# Redesigning an antibody Fv against a bacterial EndoU nuclease domain-containing protein

Target, from Bacteroidota (its residues carry no prefix): MFPATWSNSKIMHAVSNVAINNQWVQQTGRAGAALTRSGHPVRFVVEGIYEGTKIRVIMTHTEIITAFTIR

Starting Fv (heavy chain H: and light chain L:, each numbered sequentially): VH: EVQLVESGGSVVQPGRALRLSCAASGITSHFLGMYWVRQAPGKGLEWLGVIGIRPNYIYYADSVKGRFTISRDNSKNTLYLQMNSLRIEDTAVYYCAKIVFSASPGFTRSIVWGQGTTVTVSS VL: QSVLTQPRSVSGSPGQSVTISCTGTSSDIGGYNYVSWYQQHPGKAPKFMIYDVSKRASGVPDRFSGSKSGNTASLIISGLQAEDEADYYCSSAASDDTWVFGGGTQLTVL

Backbone model:
């Protein structure tokens, strides 16, 4: 998972940093739309490296849904 | 933990402008999506607008579109509401709110609200 | 402007269940699954209770639940307690990428 030495605050910082500093890849809905046809906010995947750890973030325009480490 | 504090509310005459601030503390480095909401005396909540994780995602309620502007300064962890051409019906307590997440215990989310700042528009 | 319709007040006795309705249109509640509920005690800021129609926010007791059918969303409070006496608001995404709130419902615990 995240490095065992990272506090919750460090994890939140790392995830937020990846989210705003890397390319967003839209996963749901039509390009440029705010909502899917079923009425859920469109989702994005964002991946980046923070202090040697590769992180994938799932989010909307306004919030982070979840995040985890990848190889 | 995240705390939000609004400021800048005052008594002003119709037609004037006012800028509200929402200072965030406990945020590690980056602004996420934030909302402005107001509540007129004795009335319900009214959503005013949102700014997204990226600042180019901004939407406004019809009641304030064209008169109010949302912006933020990430270096100060501060959200702003610029209110122009104020009207008597803009009299309200103004709240900022932020969607937050936590990775422990497990990934969860919630909304944090500020305590509000009062704007009174009267002649 | 689009406003969601809530009953002005509801009441119940401790231990009972109450339901607060929130009715909109196909352009908001009917068309989207992004309904939220907020609790507000007098003089306090609102507290986020339910999001995405039926998901409880962090720290919210499981006696609070939400649902939706057609253009109407519902907040159900079971096992009613004195501290549940408050104003309750719904909100929804709308087709113009805005959000709308209901007018609020005053819950009285008798």

All structures and binding effects here are model predictions, and experiments might show otherwise.

## 1. H:Y57T + H:S104L + H:R109F

In CDR-H2, H:Y57 rests against H61 and T62. In CDR-H3, the H:S104 backbone hydrogen-bonds to N8, and H:R109 forms a salt bridge with E63. Judged against the running best, here the starting design, these changes confer diminished predicted binding. The variant cannot be placed reliably on the target, so its contacts are unknown. Losing a ring and a charge pair together may contribute.

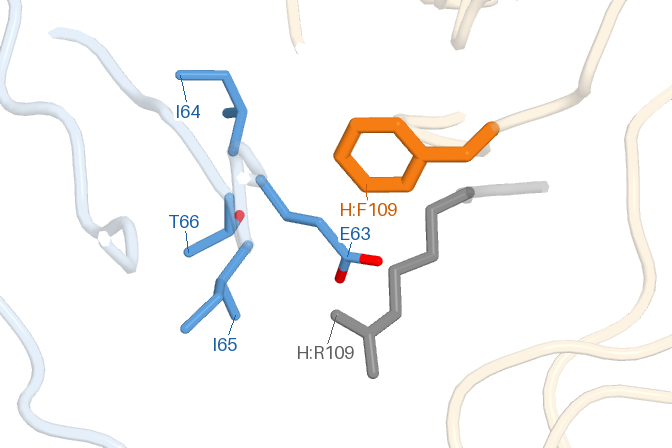
H:R109F beside E63, I64, I65 and T66, with the old side chain gray, the new one orange and target residues blue. Throughout, dashed lines are the polar contacts of just the one model drawn; the description keeps to bonds found in a majority of the models.

## 2. H:S102G + H:S104G + H:F107L

Both CDR-H3 serines hydrogen-bond to N8, while H:F107 covers I64, T66 and A67. Should the binder carry these changes, its affinity is expected to fall. No dependable binding geometry emerges. The glycines may loosen the loop, and leucine offers less surface than phenylalanine.

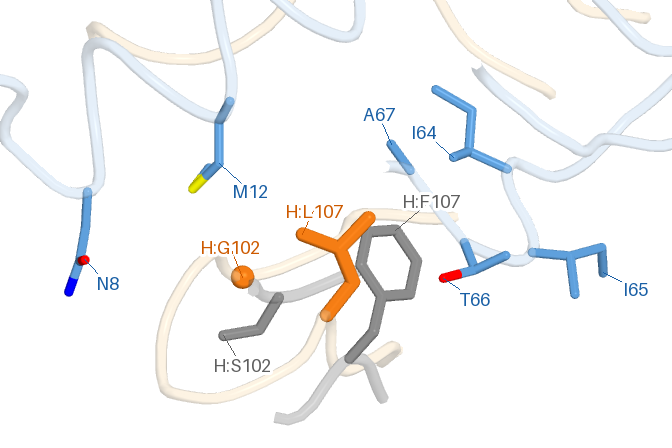
H:F107L and H:S102G with N8, M12 and I64 through A67.

## 3. H:G33K + H:R54Y + L:D97N

H:G33 in CDR-H1 makes a backbone-to-backbone hydrogen bond with T62. H:R54 bonds to the N22 backbone and leans on W24, and L:D97 grazes A34. The sequence containing these changes is predicted to bind far more loosely. Its position on the target is uncertain. Where two backbones meet, there may be little room for lysine.

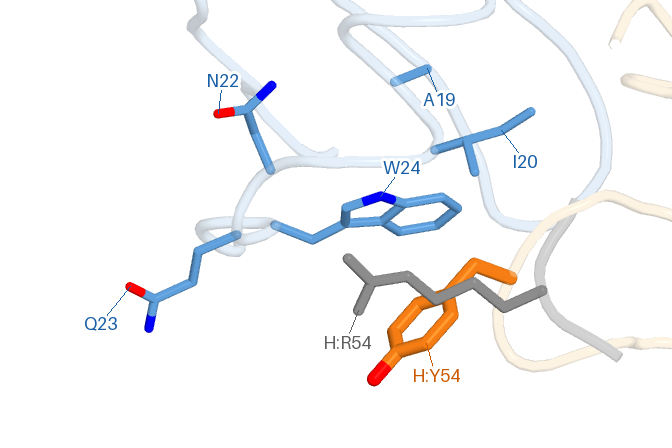
H:R54Y near I20, N22, Q23 and W24.

## 4. H:Y57N + L:N33S + L:D96P

H:Y57 lies against H61 and T62, L:N33 brushes H40, and L:D96 has no lasting contact. With these changes, the modelled binder holds the target less firmly. H:N57 hydrogen-bonds to H61, L:S33 loses touch, and L:P96 just reaches A34 and L35. The new bond may not repay the loss of tyrosine's broad face.

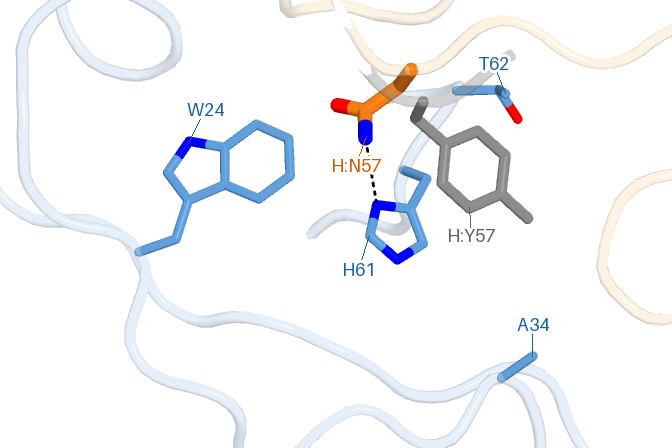
H:Y57N with W24, A34, H61 and T62.

## 5. H:G33D + H:S102D + L:N33S

H:G33 pairs with the T62 backbone, H:S102 bonds to N8, and L:N33 skims H40. Against the running best, the variant shows diminished computed binding. The model settles on no clear arrangement. Aspartate is costly to strip of water, and at H:33 it might also be repelled by nearby E63.

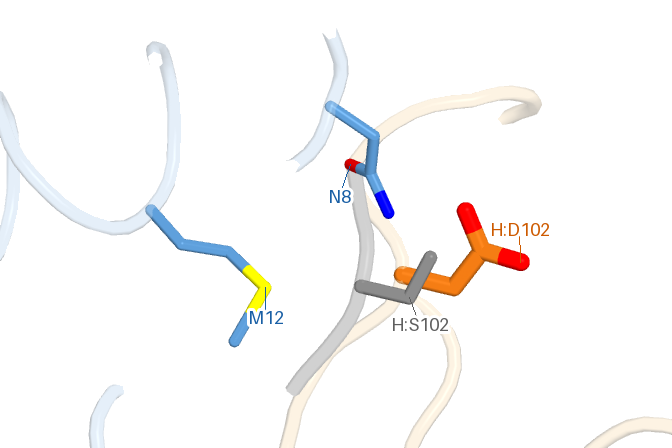
H:S102D with N8 and M12.

## 6. H:G33M + H:Y57M

Both original residues meet T62, the glycine through its backbone and the tyrosine while also touching H61. Should the binder carry both methionines, its predicted affinity will fall steeply. The complex is too uncertain to read. Since basic, acidic and nonpolar replacements at H:33 all accompany losses, size is a plausible common problem, though none is tested alone.

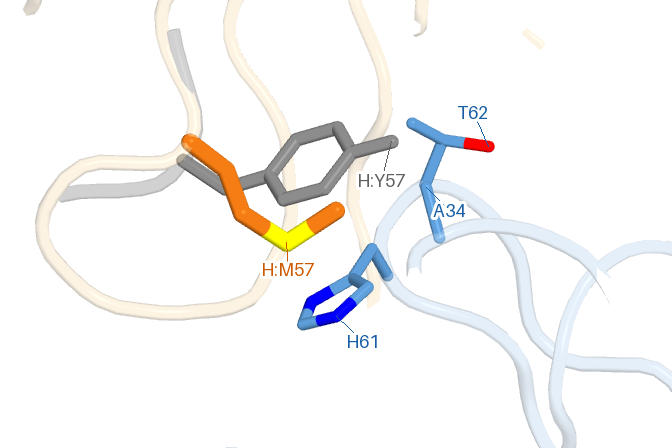
H:Y57M with A34, H61 and T62, the variant laid onto the earlier design's pose.

## 7. H:L32V + H:G52T + H:Y57N

H:L32 touches I64, while H:G52 lightly meets the H61–T62 loop that H:Y57 covers. This sequence is expected to bind much more loosely. No trustworthy placement is found. H:Y57N accompanies a smaller loss in variant 4, so its partners probably matter here; branched threonine might crowd the loop.

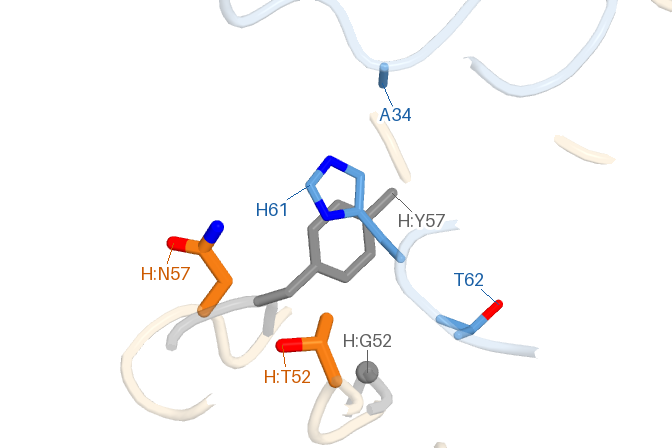
H:Y57N and H:G52T with A34, H61 and T62.

## 8. H:S102L + H:F107T + L:Y32H

H:S102 bonds to N8, H:F107 covers I64, T66 and A67, and L:Y32 in CDR-L1 touches L35 and G39. With these changes, the binder is predicted to grip less firmly. H:L102 makes no stable contact, H:T107 only grazes I65, and L:H32 keeps just G39. H:A103 and H:S104 also lose their backbone bonds to N8. Weakened CDR-H3 contacts likely outweigh new ones from H:I27 to S9 and M12, and from H:F101 to I65.

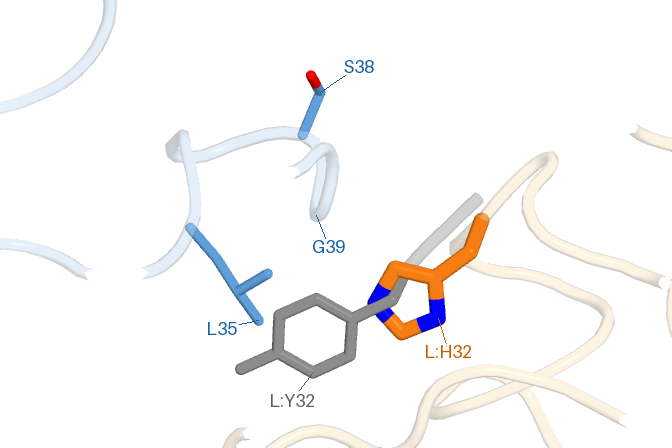
L:Y32H with L35, S38 and G39.

## 9. H:F31V + H:L32G + H:R54Q

In CDR-H1, H:F31 has no persistent contact and H:L32 touches I64. H:R54 engages N22 and W24. Judged against the running best, these changes confer greatly improved predicted binding, and all are carried forward.

H:V31 nestles against S16, I20 and I64, and its backbone hydrogen-bonds to S16. H:G32 skims T62, and H:Q54 retains W24 without the N22 bond. H:H30 gains M12, although H:S102 loses its bond to N8. Smaller side chains and glycine's flexibility may let CDR-H1 settle against the target helix, but no single change can take the credit.

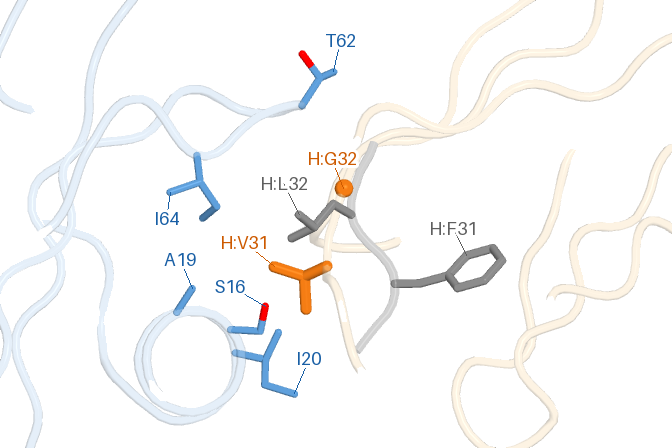
H:F31V and H:L32G with S16, A19, I20, T62 and I64.

## 10. L:A94R + L:T98G

In CDR-L3, L:A94 brushes L35 and L:T98 makes no consistent contact. Should the binder carry this pair, its affinity is predicted to rise, so the variant becomes the running best. Neither new residue holds a contact, although H:H30 gains a hydrogen bond to the S9 backbone. Local contacts do not explain the improvement.

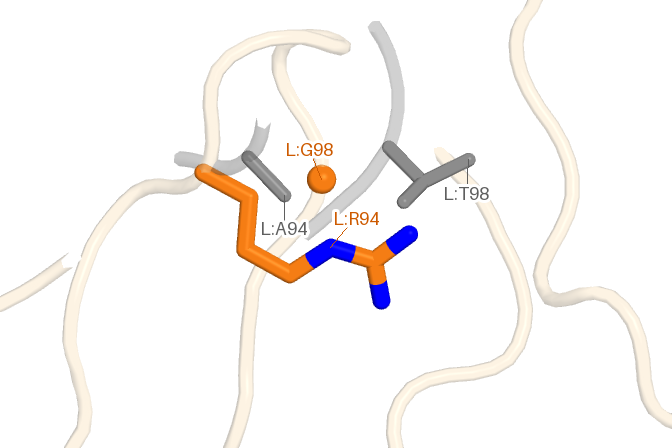
L:A94R and L:T98G, with no target residue close enough to be drawn.

## 11. H:Y57A + L:Y32W + L:R94L

H:Y57 covers H61 and T62, L:Y32 touches G39, and L:R94 has no regular partner. The sequence containing these changes binds more loosely in the model. H:A57 keeps only H61, L:W32 adds H40, and L:L94 remains unengaged. H:I53 trades H61 for M59, and H:S29 no longer lies against H13. Reduced cover of the H61–T62 loop is a plausible cause.

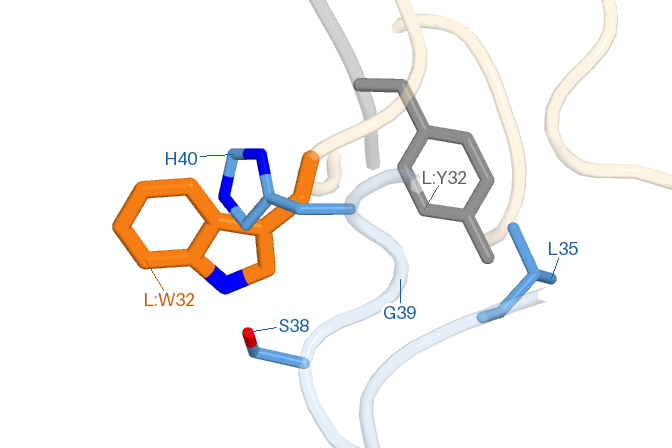
L:Y32W with L35, S38, G39 and H40.

## 12. H:S29Y + H:H30F + L:G98T

H:S29 hydrogen-bonds to H13, while H:H30 bonds to the S9 backbone and touches M12 and H13. L:G98 has no lasting contact. With these changes, the binder is expected to hold the target less firmly. None of the new residues engages it, and the backbone bonds to S16 and N8 disappear, although H:I53 gains M59. The paired aromatics may push CDR-H1 off the helix.

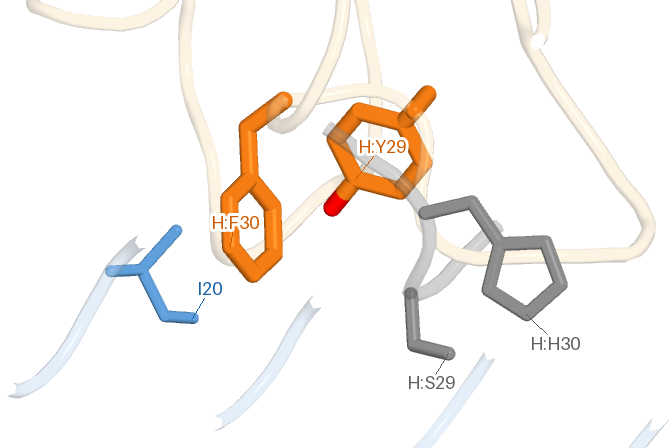
H:H30F and H:S29Y near I20, the old binder laid onto the new pose.

## 13. H:V100G + H:A103G + L:D97T

H:V100 has no stable contact, H:A103 touches I11 and bonds to N8 through its backbone, and L:D97 meets A34. Against the running best, these changes confer improved predicted binding and are kept.

H:G100 stays unengaged, H:G103 preserves the N8 bond but gives up I11, and L:T97 lies against L35. H:Y57 gains A34, and L:Y32 reaches S38 and bonds to its backbone. Threonine may suit the nonpolar A34–L35 patch better than aspartate, or the glycines may ease the fit of CDR-H3.

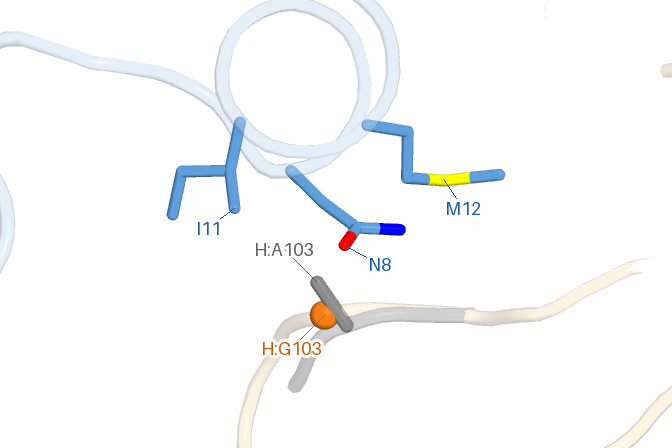
H:A103G with N8, I11 and M12.

## 14. H:Y35F + H:R109Y + L:Y32V

H:Y35 grazes T62, H:R109 pairs with E63, and L:Y32 spans S38 to H40. Should the binder carry these changes, its predicted affinity will hold roughly steady, so the running best stays. H:F35 and L:V32 lose contact, while H:Y109 rests on E63 without a salt bridge. H:Y57 also loses T62, and H:Y59 loses A34. The contacts leave this tolerance unexplained, but the salt bridge appears dispensable here.

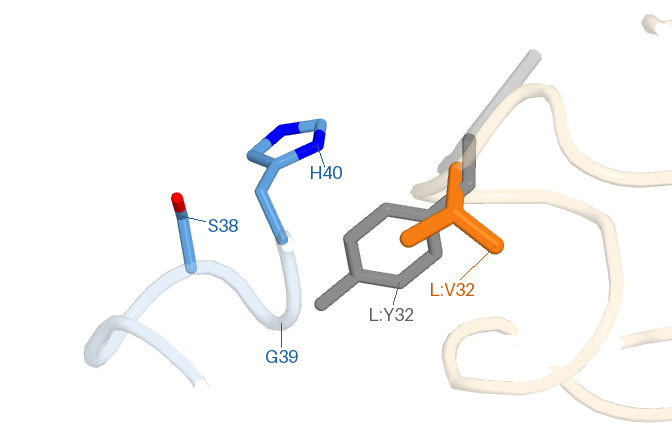
L:Y32V with S38, G39 and H40.

## 15. H:S29F + H:G106D

H:S29 bonds to H13, and H:G106 has no persistent contact. This sequence is predicted to bind with about unchanged tightness and is not adopted. H:F29 skims M12, H13 and S16, and H:D106 stays unengaged. H:F107 gains V15, perhaps offsetting the bonds that H:S102 and H:S104 lose to N8. Since a ring is tolerated at H:29, suspicion in variant 12 shifts toward H:H30F or the reversal at L:98.

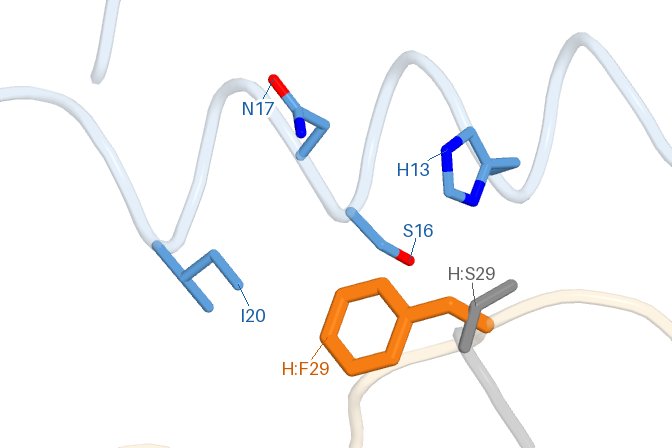
H:S29F with H13, S16, N17 and I20.

## 16. H:I53V + H:F107Y + H:R109L

H:I53 touches W24 and H61 through E63, pairing with the H61 backbone. H:F107 covers F2, T66 and A67, and H:R109 pairs with E63. With these changes, the modelled binder holds the target less firmly.

H:V53 keeps the backbone bond, W24 and T62, and adds M59, but no longer presses against H61 or E63. H:Y107 only brushes V15 and A67, and H:L109 touches E63 without a charge pair. H:Y57 loses T62, H:F101 loses V15, and H:S102 loses its N8 bond. Poorer nonpolar packing is a likely cause, given that variant 14 tolerates losing the salt bridge.

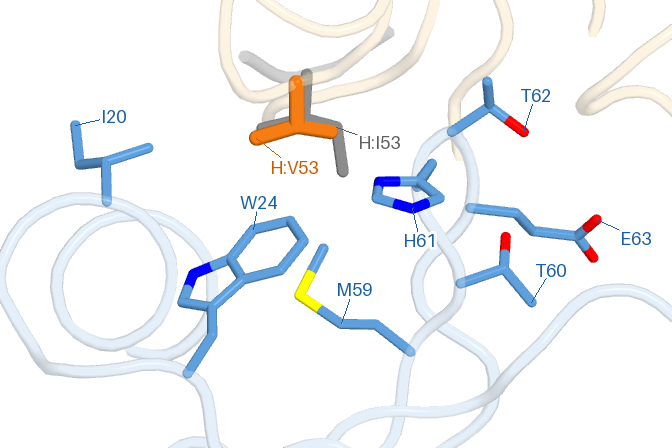
H:I53V with I20, W24 and M59 through E63.

## The overall best design

Variant 13 is predicted to bind far better than the start, and its interface is modelled with confidence. It carries H:F31V + H:L32G + H:R54Q + H:V100G + H:A103G + L:A94R + L:D97T + L:T98G.

Its sequence: VH: EVQLVESGGSVVQPGRALRLSCAASGITSHVGGMYWVRQAPGKGLEWLGVIGIQPNYIYYADSVKGRFTISRDNSKNTLYLQMNSLRIEDTAVYYCAKIGFSGSPGFTRSIVWGQGTTVTVSS VL: QSVLTQPRSVSGSPGQSVTISCTGTSSDIGGYNYVSWYQQHPGKAPKFMIYDVSKRASGVPDRFSGSKSGNTASLIISGLQAEDEADYYCSSARSDTGWVFGGGTQLTVL

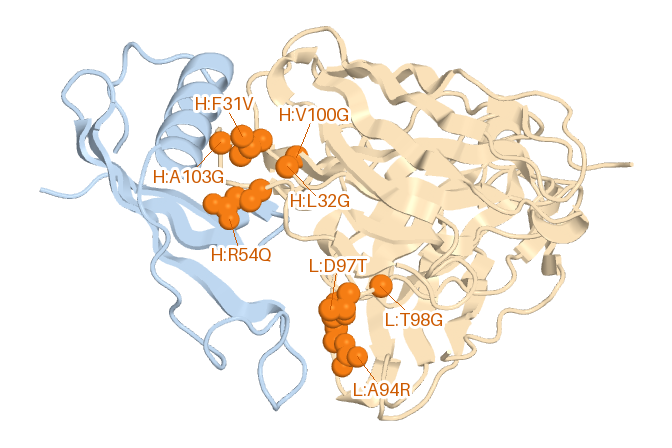
The whole final complex, with the target pale blue, the binder pale orange and side chains that differ from the start as orange spheres.

## What the predictions favor

Because every variant combines changes, preferences at individual positions remain inferences.

Along the target helix, the predictions favor a compact CDR-H1: H:H30 against M12, a small hydrophobic H:V31 against S16 and I64, and glycine at H:32. From CDR-H3, H:F101 covers M12, V15 and I64, and H:F107 covers F2, T66 and A67. Small residues at H:102 to H:104 hydrogen-bond to N8, though some of those bonds can be spared.

At the H61–T62 loop, they favor close backbone pairing through H:G33 and H:I53, with the H:Y57 ring as cover and H:I53 and H:Q54 against W24. E63 accommodates arginine or, in one combination, tyrosine at H:109.

The light chain supplies a seemingly more forgiving edge. In the final model, uncharged L:T97 meets L35, L:Y32 and L:Y34 line S38 to P41, and L:D96 bonds to T62. L:R94 now reaches L35, P41 and the G39 backbone.

The changes to avoid are adding a side chain at H:33, replacing the H:57 tyrosine with a nonaromatic residue, swapping out the H:107 phenylalanine, and placing large aromatics at H:29 and H:30 together. Every variant that does so has weaker predicted binding.